A binder for this site on the GRAM domain-containing protein from Jeotgalicoccus faces mixed chemistry: greasy side chains sit among histidines and charged groups, spread over strands and loops. Covering such a surface means displacing water from polar and nonpolar atoms alike.

Target sequence: MRLNQGDIVRAGHAHMRRPMRGVEGPLYLTETALFHEGAVGPYIESVETIIDLKDIKEIKTKKSMGVIPDVIKIIMQNNDVFKFSVFKREDWIKAINQKREALSTPAEE

Starting minibinder, 84 residues: SALDKIEKEFEKKAKKVRKFFKKYGRKDKKAYRKYYKDFAKFAKKMLAVLIREYDASDDPAVKDRADRLFVRLASVRFEYFDPD

Predicted starting complex, target first:
């Protein structure tokens, strides 16, 4: 996915967990999505992940090794789960939820 | 700098962890728990340094470096200690 600089609300880095090997690389928040481009290893092609904010059901947290407050669990409406380790995770959660809230403003019917 | 020092220490810890897992995998449960505890203690130390340096700096490059170093720490933790 291509991202223009004008679309990006927040940028940083994340490790995204996968069943066999995690991937690490940039994490971007836009008005509508999270985008992560992670490498499986130093010699392996990148893995692109797109999470549409309107499809997020719930965001939970977990401490790595019981002590490191870094994990964000993103639970999708279809119950798929994405796990990211990020620096200063509360800043990320606040930013994500602000954009989710903006998208969830109900239209009157 | 403090980021230079903690990065060097991290690289030494990561190398030690990699050598251990190449030799023993997870077969020696007592040694595994010792390495886990030691790495968790180091990770708390490193996190504290990264937060301090991030918060103390106005330089985007320093902030980006602290962010990237943290993600490298998370990658080692996941790869070797407790893949969920």
């Amino acid at each position: 996915m291509r991202l223009n600089q004008g679309d990006i609300v927040r940028a940083g880095h994340a490790h995204m967990r996968r069943p066999m090997r995690g991937v690490e690389g940039p994490l971007y928040l836009t008005e509508t999505a999270l985008f992560h481009e992670g490498a499986v290893g130093p010699y392996i092609e990148s893995v692109e992940t797109i999470i549409d904010l309107k499809d997020i059901k719930e965001i939970k947290t977990k401490k790595s090794m019981g002590v490191i407050p870094d994990v964000i669990k993103i639970i999708m409406q279809n119950n798929d789960v994405f796990k990211f380790s990020v620096f200063k995770r509360e800043d990320w959660i606040k930013a994500i939820n602000q954009k989710r809230e903006a998208l969830s403003t109900p239209a009157e019917e | 700098s403090a980021l230079d020092k903690i990065e060097k220490e991290f690289e030494k810890k990561a190398k030690k962890v990699r050598k251990f897992f190449k030799k023993y995998g997870r077969k020696d449960k007592k040694a595994y728990r010792k390495y886990y505890k030691d790495f968790a203690k180091f990770a708390k130390k490193m996190l504290a340094v990264l937060i301090r340096e991030y918060d103390a700096s106005d330089d985007p490059a320093v902030k980006d470096r602290a962010d990237r170093l943290f993600v490298r720490l998370a990658s080692v933790r996941f790869e070797y200690f407790d893949p969920d």

Every structure and effect described here comes from computational prediction, with nothing measured. Each round makes one binder mutation in the parent sequence, the best design so far.

The first round tries Phe81→Arg in helix 3, and predicted affinity falls. The phenylalanine rests against target Met65, whereas arginine finds no lasting partner, and binder Leu47 and Phe78 also lose contacts. A charged group is probably a poor substitute for a ring beside methionine, and Phe81 stays.

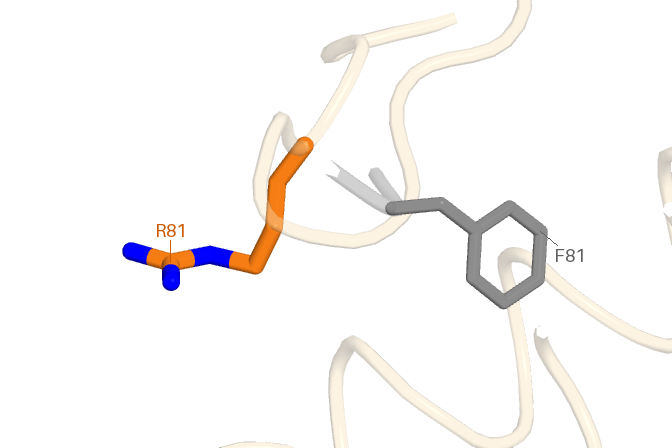
Phe81→Arg, with the old binder overlaid on the new pose, the old side chain gray and the new orange; target residues, otherwise blue, are too distant to draw. Only one of the repeated predictions is pictured each time, with dashes for its possible hydrogen bonds; the text follows the consensus of the predictions, so the two can differ.

With Phe78→Asp in helix 3, computed binding goes up. The ring lies against target His15, Arg17, Arg21 and Gly22; aspartate keeps only the His15 contact, while binder Arg77 gains a hydrogen bond to target Ser85. A small acid plausibly suits this arginine-rich neighborhood better than a bulky ring. Asp78 enters the parent sequence.

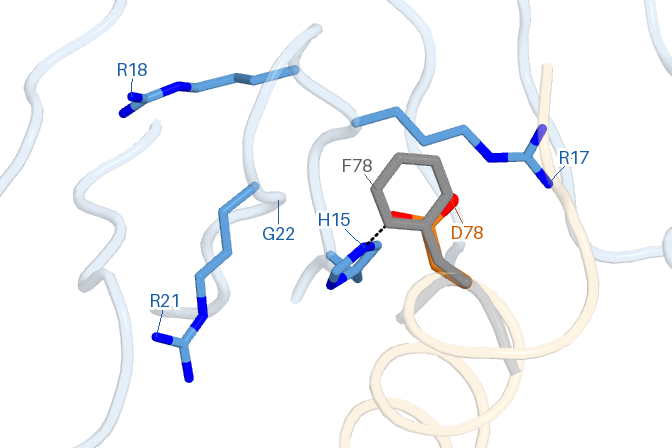
Phe78→Asp with target His15, Arg17, Arg18, Arg21 and Gly22.

Asp64→Ser, also in helix 3, leaves predicted affinity about the same. The aspartate's hydrogen bond to target His13 disappears without replacement, suggesting that it contributes little. Neutral mutations like this one are not carried forward.

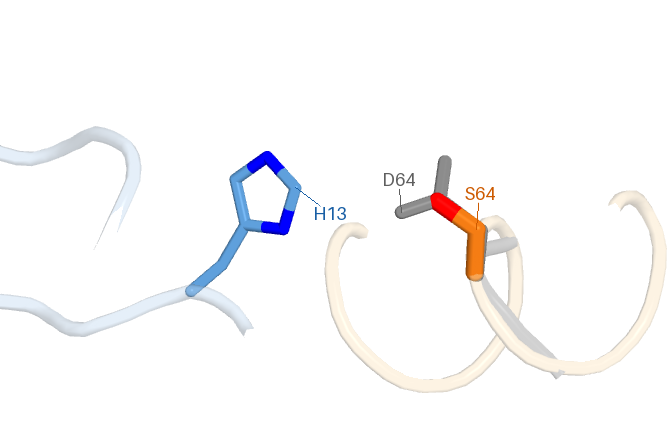
Asp64→Ser with target His13.

Next comes Arg77→Met in helix 3, and predicted affinity rises. Arginine forms hydrogen bonds to target Ser64 and Ser85 and a salt bridge with target Asp70, but sits near the positive charge of target Arg17. Methionine gives up those bonds, still touches target Ser64 and Met65, and adds Ile68.

Elsewhere, binder Tyr36 gains a hydrogen bond to the target Met65 backbone, binder Leu47 reaches target Ile68, and binder Asp82 pairs with target Lys62, although binder Asp67 loses some packing. Less repulsion and a better nonpolar fit probably outweigh the losses. Met77 joins Asp78 in the parent sequence.

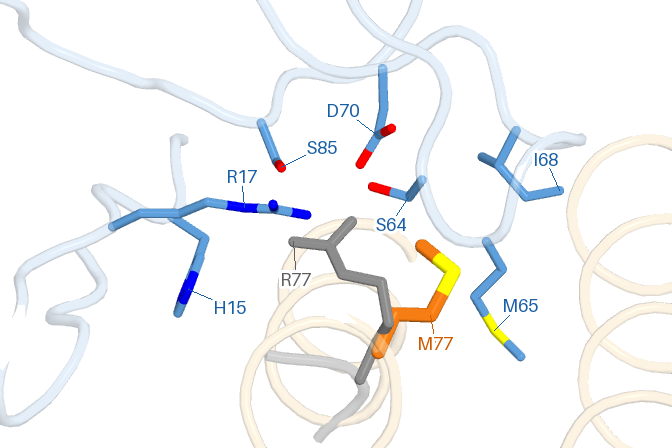
Arg77→Met with target Arg17, Ser64, Met65, Ile68, Asp70 and Ser85.

After Ala40→Thr in helix 2, computed binding holds steady. Alanine touches target Met65 and threonine touches target Val67 instead, apparently an even trade along one loop.

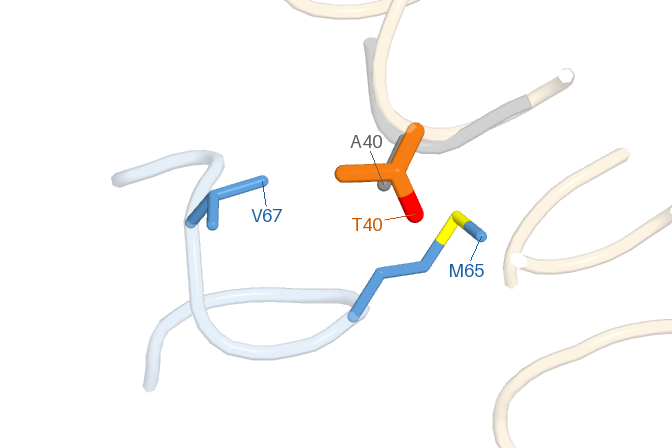
Ala40→Thr with target Met65 and Val67.

Asp84→Pro, at the end of the binder's tail, makes no real difference to predicted affinity. Its salt bridge with target Lys83 goes, as does the one between binder Asp82 and target Lys62. Ion pairs at a chain end may be worth little, since they compete with water and restrict movement.

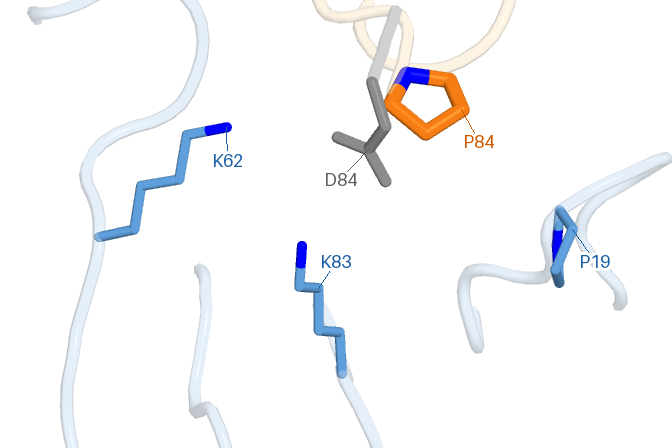
Asp84→Pro with target Pro19, Lys62 and Lys83.

In helix 2, Asp55→Thr leaves computed binding level. Threonine loses the salt bridge to target Lys88 and makes no stable contact of its own, so this pair also looks dispensable.

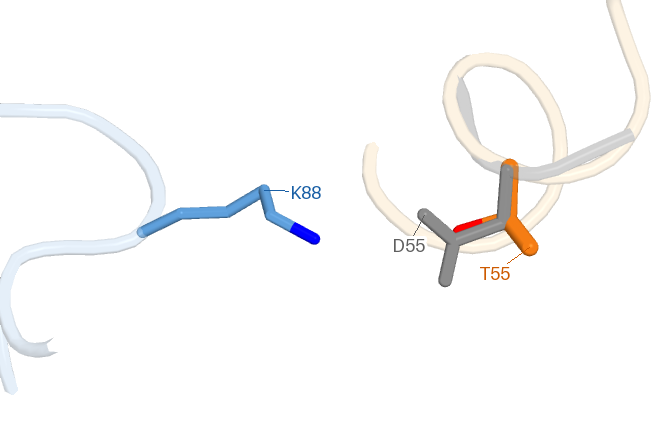
Asp55→Thr with target Lys88.

With Asp67→Asn in helix 3, predicted affinity is essentially unchanged. The amide preserves the hydrogen bond to the target His13 backbone, which evidently needs no charge. Its packing shifts from target His13 to Phe87, and binder Asp64 loses its own bond to that histidine.

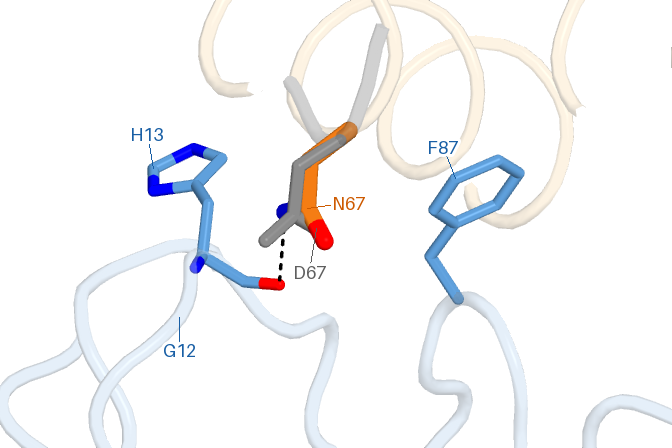
Asp67→Asn with target Gly12, His13 and Phe87.

The next round tests Leu47→Met in helix 2, and computed binding stays put. Both side chains touch target Ile68, with methionine exchanging target Phe87 for Pro69. One hydrophobic residue seems to serve as well as the other, and a new salt bridge from binder Asp84 to target Arg17 brings no net gain.

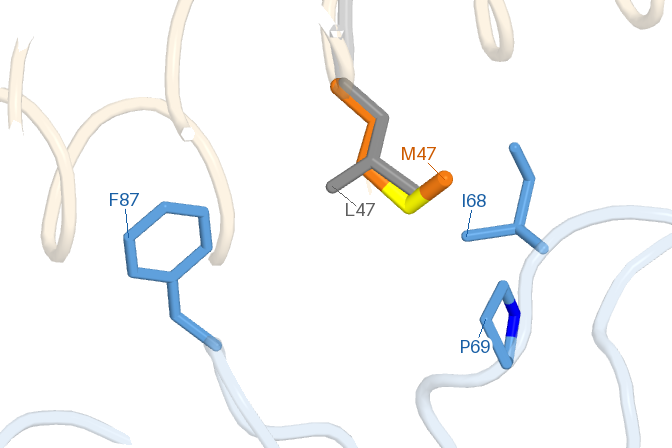
Leu47→Met with target Ile68, Pro69 and Phe87.

Val71→Ile in helix 3 is neutral for predicted affinity. Either residue lies across target His13, Ala14, His15 and Glu24, so the extra carbon fits on these strands but finds no new partner.

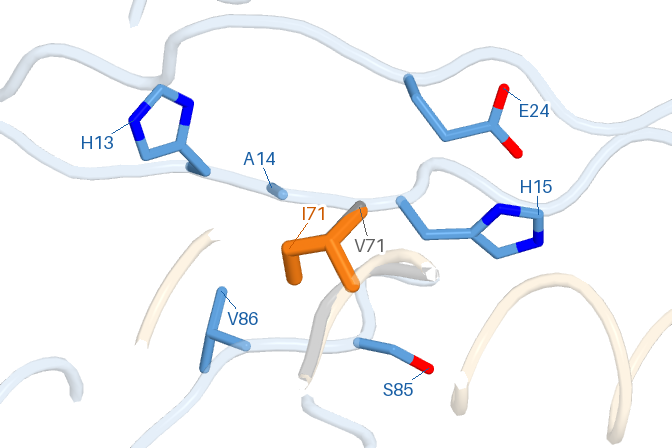
Val71→Ile with target His13, Ala14, His15 and Glu24.

Asp67→Thr revisits a helix 3 position, and computed binding remains comparable. Threonine still leans on target His13, but the hydrogen bonds to that residue from binder positions 67 and 64 both vanish. Even the backbone bond that asparagine preserves appears optional.

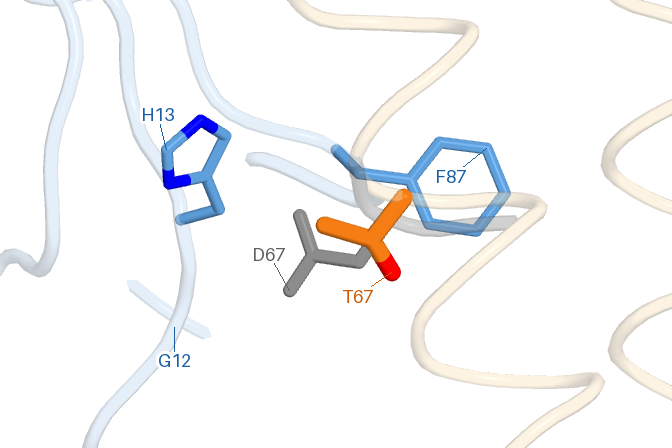
Asp67→Thr with target Gly12, His13 and Phe87.

For Tyr36→Arg in helix 2, predicted affinity neither rises nor falls appreciably. The hydrogen bond to the target Met65 backbone is lost, yet arginine still lies against that methionine. This retained packing may be why arginine is tolerated here, unlike at binder position 81.

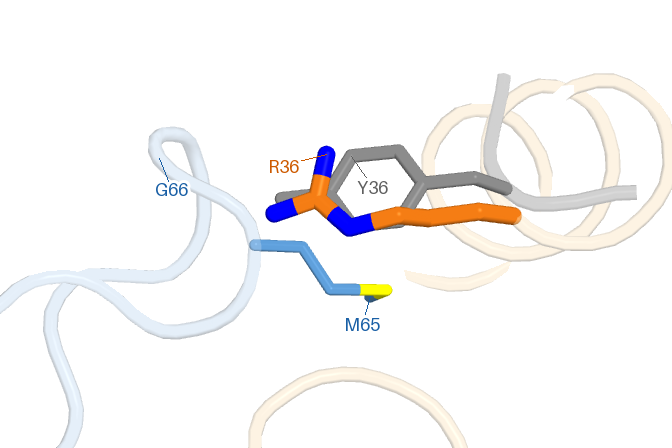
Tyr36→Arg with target Met65 and Gly66.

With Ala74→Gln in helix 3, computed binding goes down sharply. Alanine only grazes target His15, Asp70 and Ser85, while glutamine presses against His15 and Ser85. Binder Ser75 and Asp82 gain hydrogen bonds, but binder Val71 loses its contact with target His15. The likely cause is crowding where the helix passes close to the strands: a residue with little contact need not have room to grow. The parent sequence keeps Ala74.

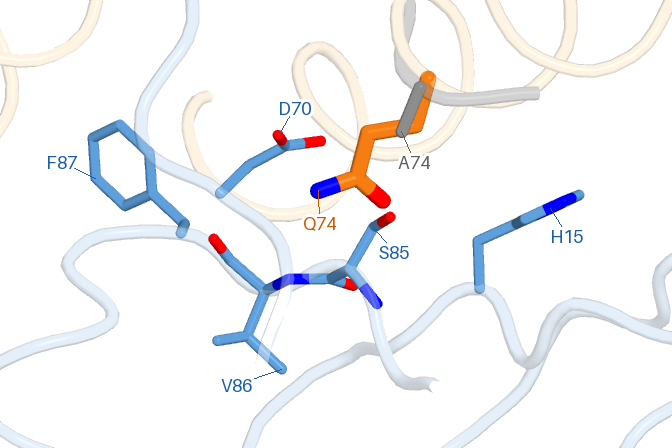
Ala74→Gln with target His15, Asp70, Ser85, Val86 and Phe87.

One residue along, Ser75→Gly leaves predicted affinity much as it is. Serine donates a hydrogen bond to target Glu24, whereas glycine scarcely reaches that residue or target His15. This bond, too, seems to add little.

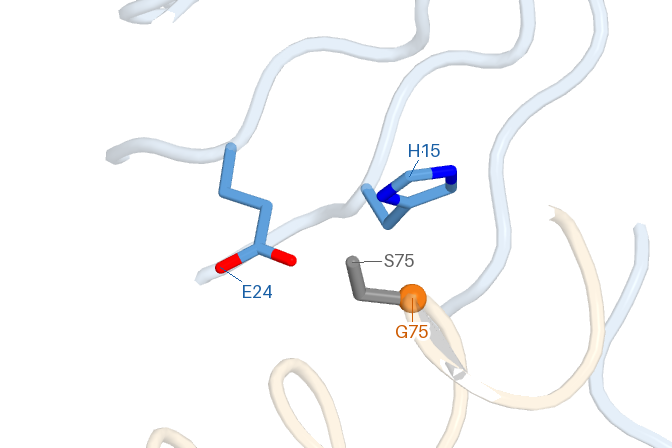
Ser75→Gly with target His15 and Glu24.

Leu50→Asp in helix 2 produces no clear shift in computed binding. Aspartate keeps leucine's contact with target Phe87, while binder Lys44 and Asp67 pick up target Ile68 and Phe87, respectively. An acid beside a nonpolar ring often carries a cost, and the contacts do not clearly explain its absence.

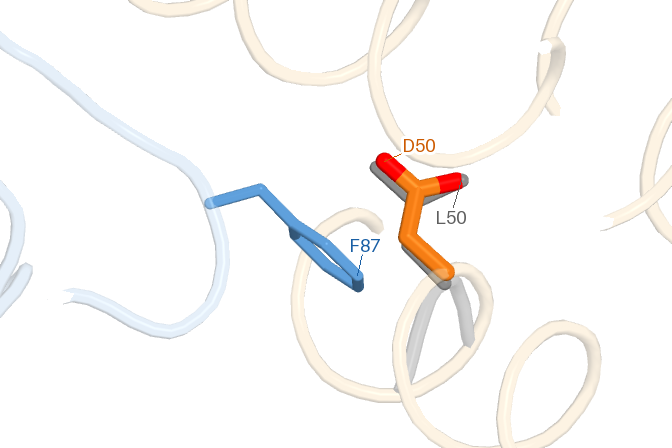
Leu50→Asp with target Phe87.

Back in helix 3, Asp64→Thr keeps predicted affinity level. Threonine drops the hydrogen bond to target His13, and binder Arg68 forms one instead. Binder Asp82 also trades its salt bridge with target Lys62 for a bond to the target Met65 backbone. As with serine, the acid at binder position 64 looks replaceable.

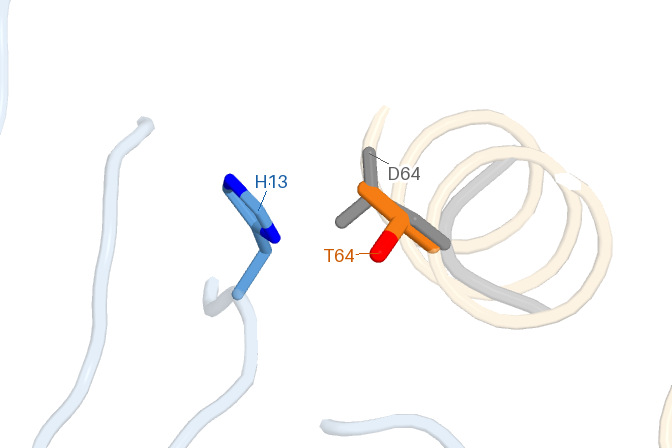
Asp64→Thr with target His13.

Asp55→Glu lengthens an acid in helix 2, and computed binding is effectively the same. The salt bridge with target Lys88 survives, but as threonine does equally well without it, the position seems permissive.

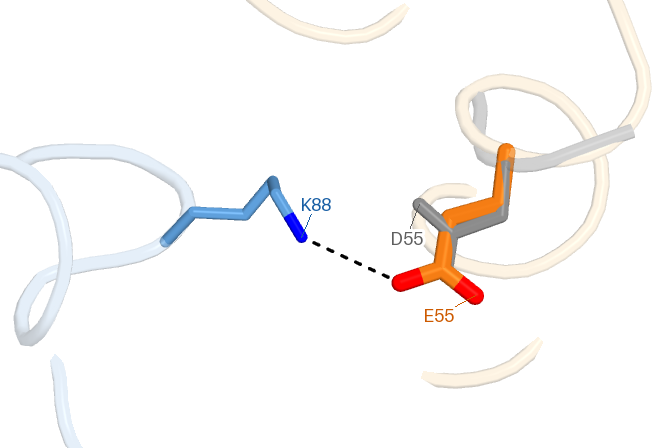
Asp55→Glu with target Lys88.

Following Tyr54→Ser in helix 2, predicted affinity holds. Tyrosine touches target Phe87 and Lys88, serine only Phe87. Binder Ala66 and Asp67 now also meet that ring, and binder Lys44 meets target Ile68, perhaps making up for the missing bulk.

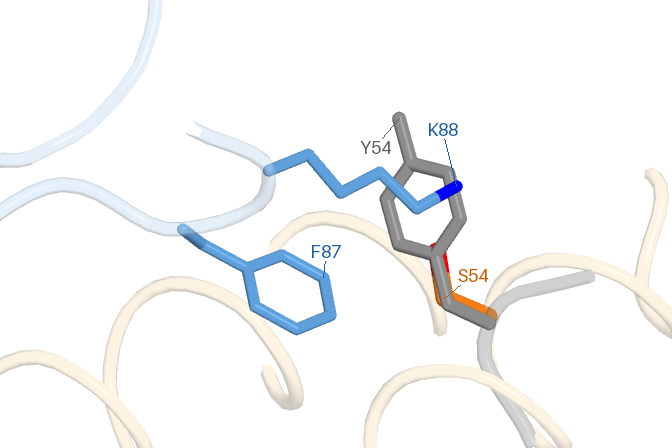
Tyr54→Ser with target Phe87 and Lys88.

Leu50→Tyr, in the same helix, leaves computed binding about where it stands. Tyrosine contacts target Phe87 as leucine does, and extra packing by binder Lys44, Asp67 and Ser75 yields no advantage. With aliphatic, acidic and aromatic residues faring alike, this position appears undemanding.

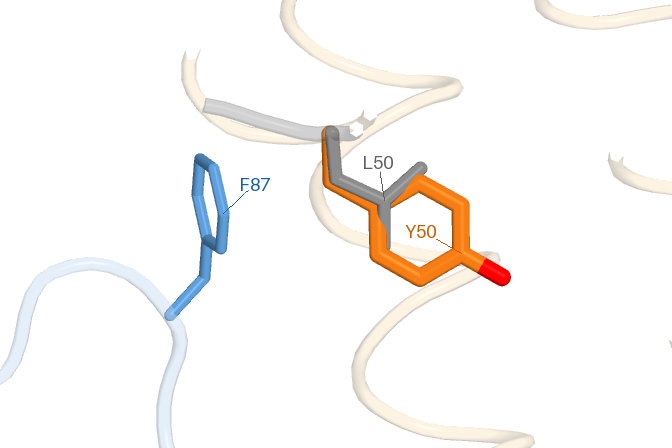
Leu50→Tyr with target Phe87.

The best design overall carries Arg77→Met + Phe78→Asp. Its predicted affinity is far above that of the starting binder, and its interface is modelled with confidence.

Final sequence: SALDKIEKEFEKKAKKVRKFFKKYGRKDKKAYRKYYKDFAKFAKKMLAVLIREYDASDDPAVKDRADRLFVRLASVMDEYFDPD

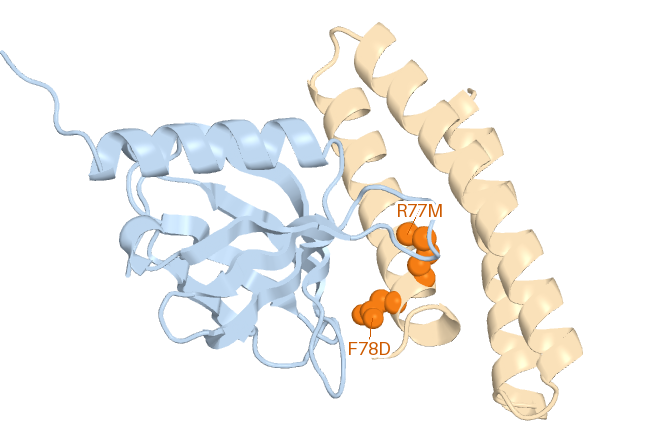
The final complex, with the target pale blue, the binder pale orange and the Arg77→Met + Phe78→Asp side chains as orange spheres.

The predictions favor a binder that lays two helices over the target's hydrophobic loop residues. Binder Tyr36, Phe39, Ala40, Met77 and Phe81 gather around target Met65, while binder Ala43, Leu47, Ile51 and Phe70 between them cover target Ile68 and Phe87, and binder Val71 rests on the strands. Several of these positions are never mutated, so their roles are inferred from contacts alone.

The clearest preferences lie along helix 3: a small residue such as alanine at 74, an uncharged, nonpolar chain such as methionine at 77, a hydrophobic ring at 81, and an acid at 78, which in the final model forms a hydrogen bond with target His15 and a salt bridge with target Arg17. The predictions argue against arginine at binder positions 77 and 81, phenylalanine at 78, and glutamine, probably for its size, at 74. The hydrogen bonds and salt bridges from binder positions 36, 55, 64, 67, 75 and 84 can each be given up with little change in predicted affinity, although removing them all together is untested.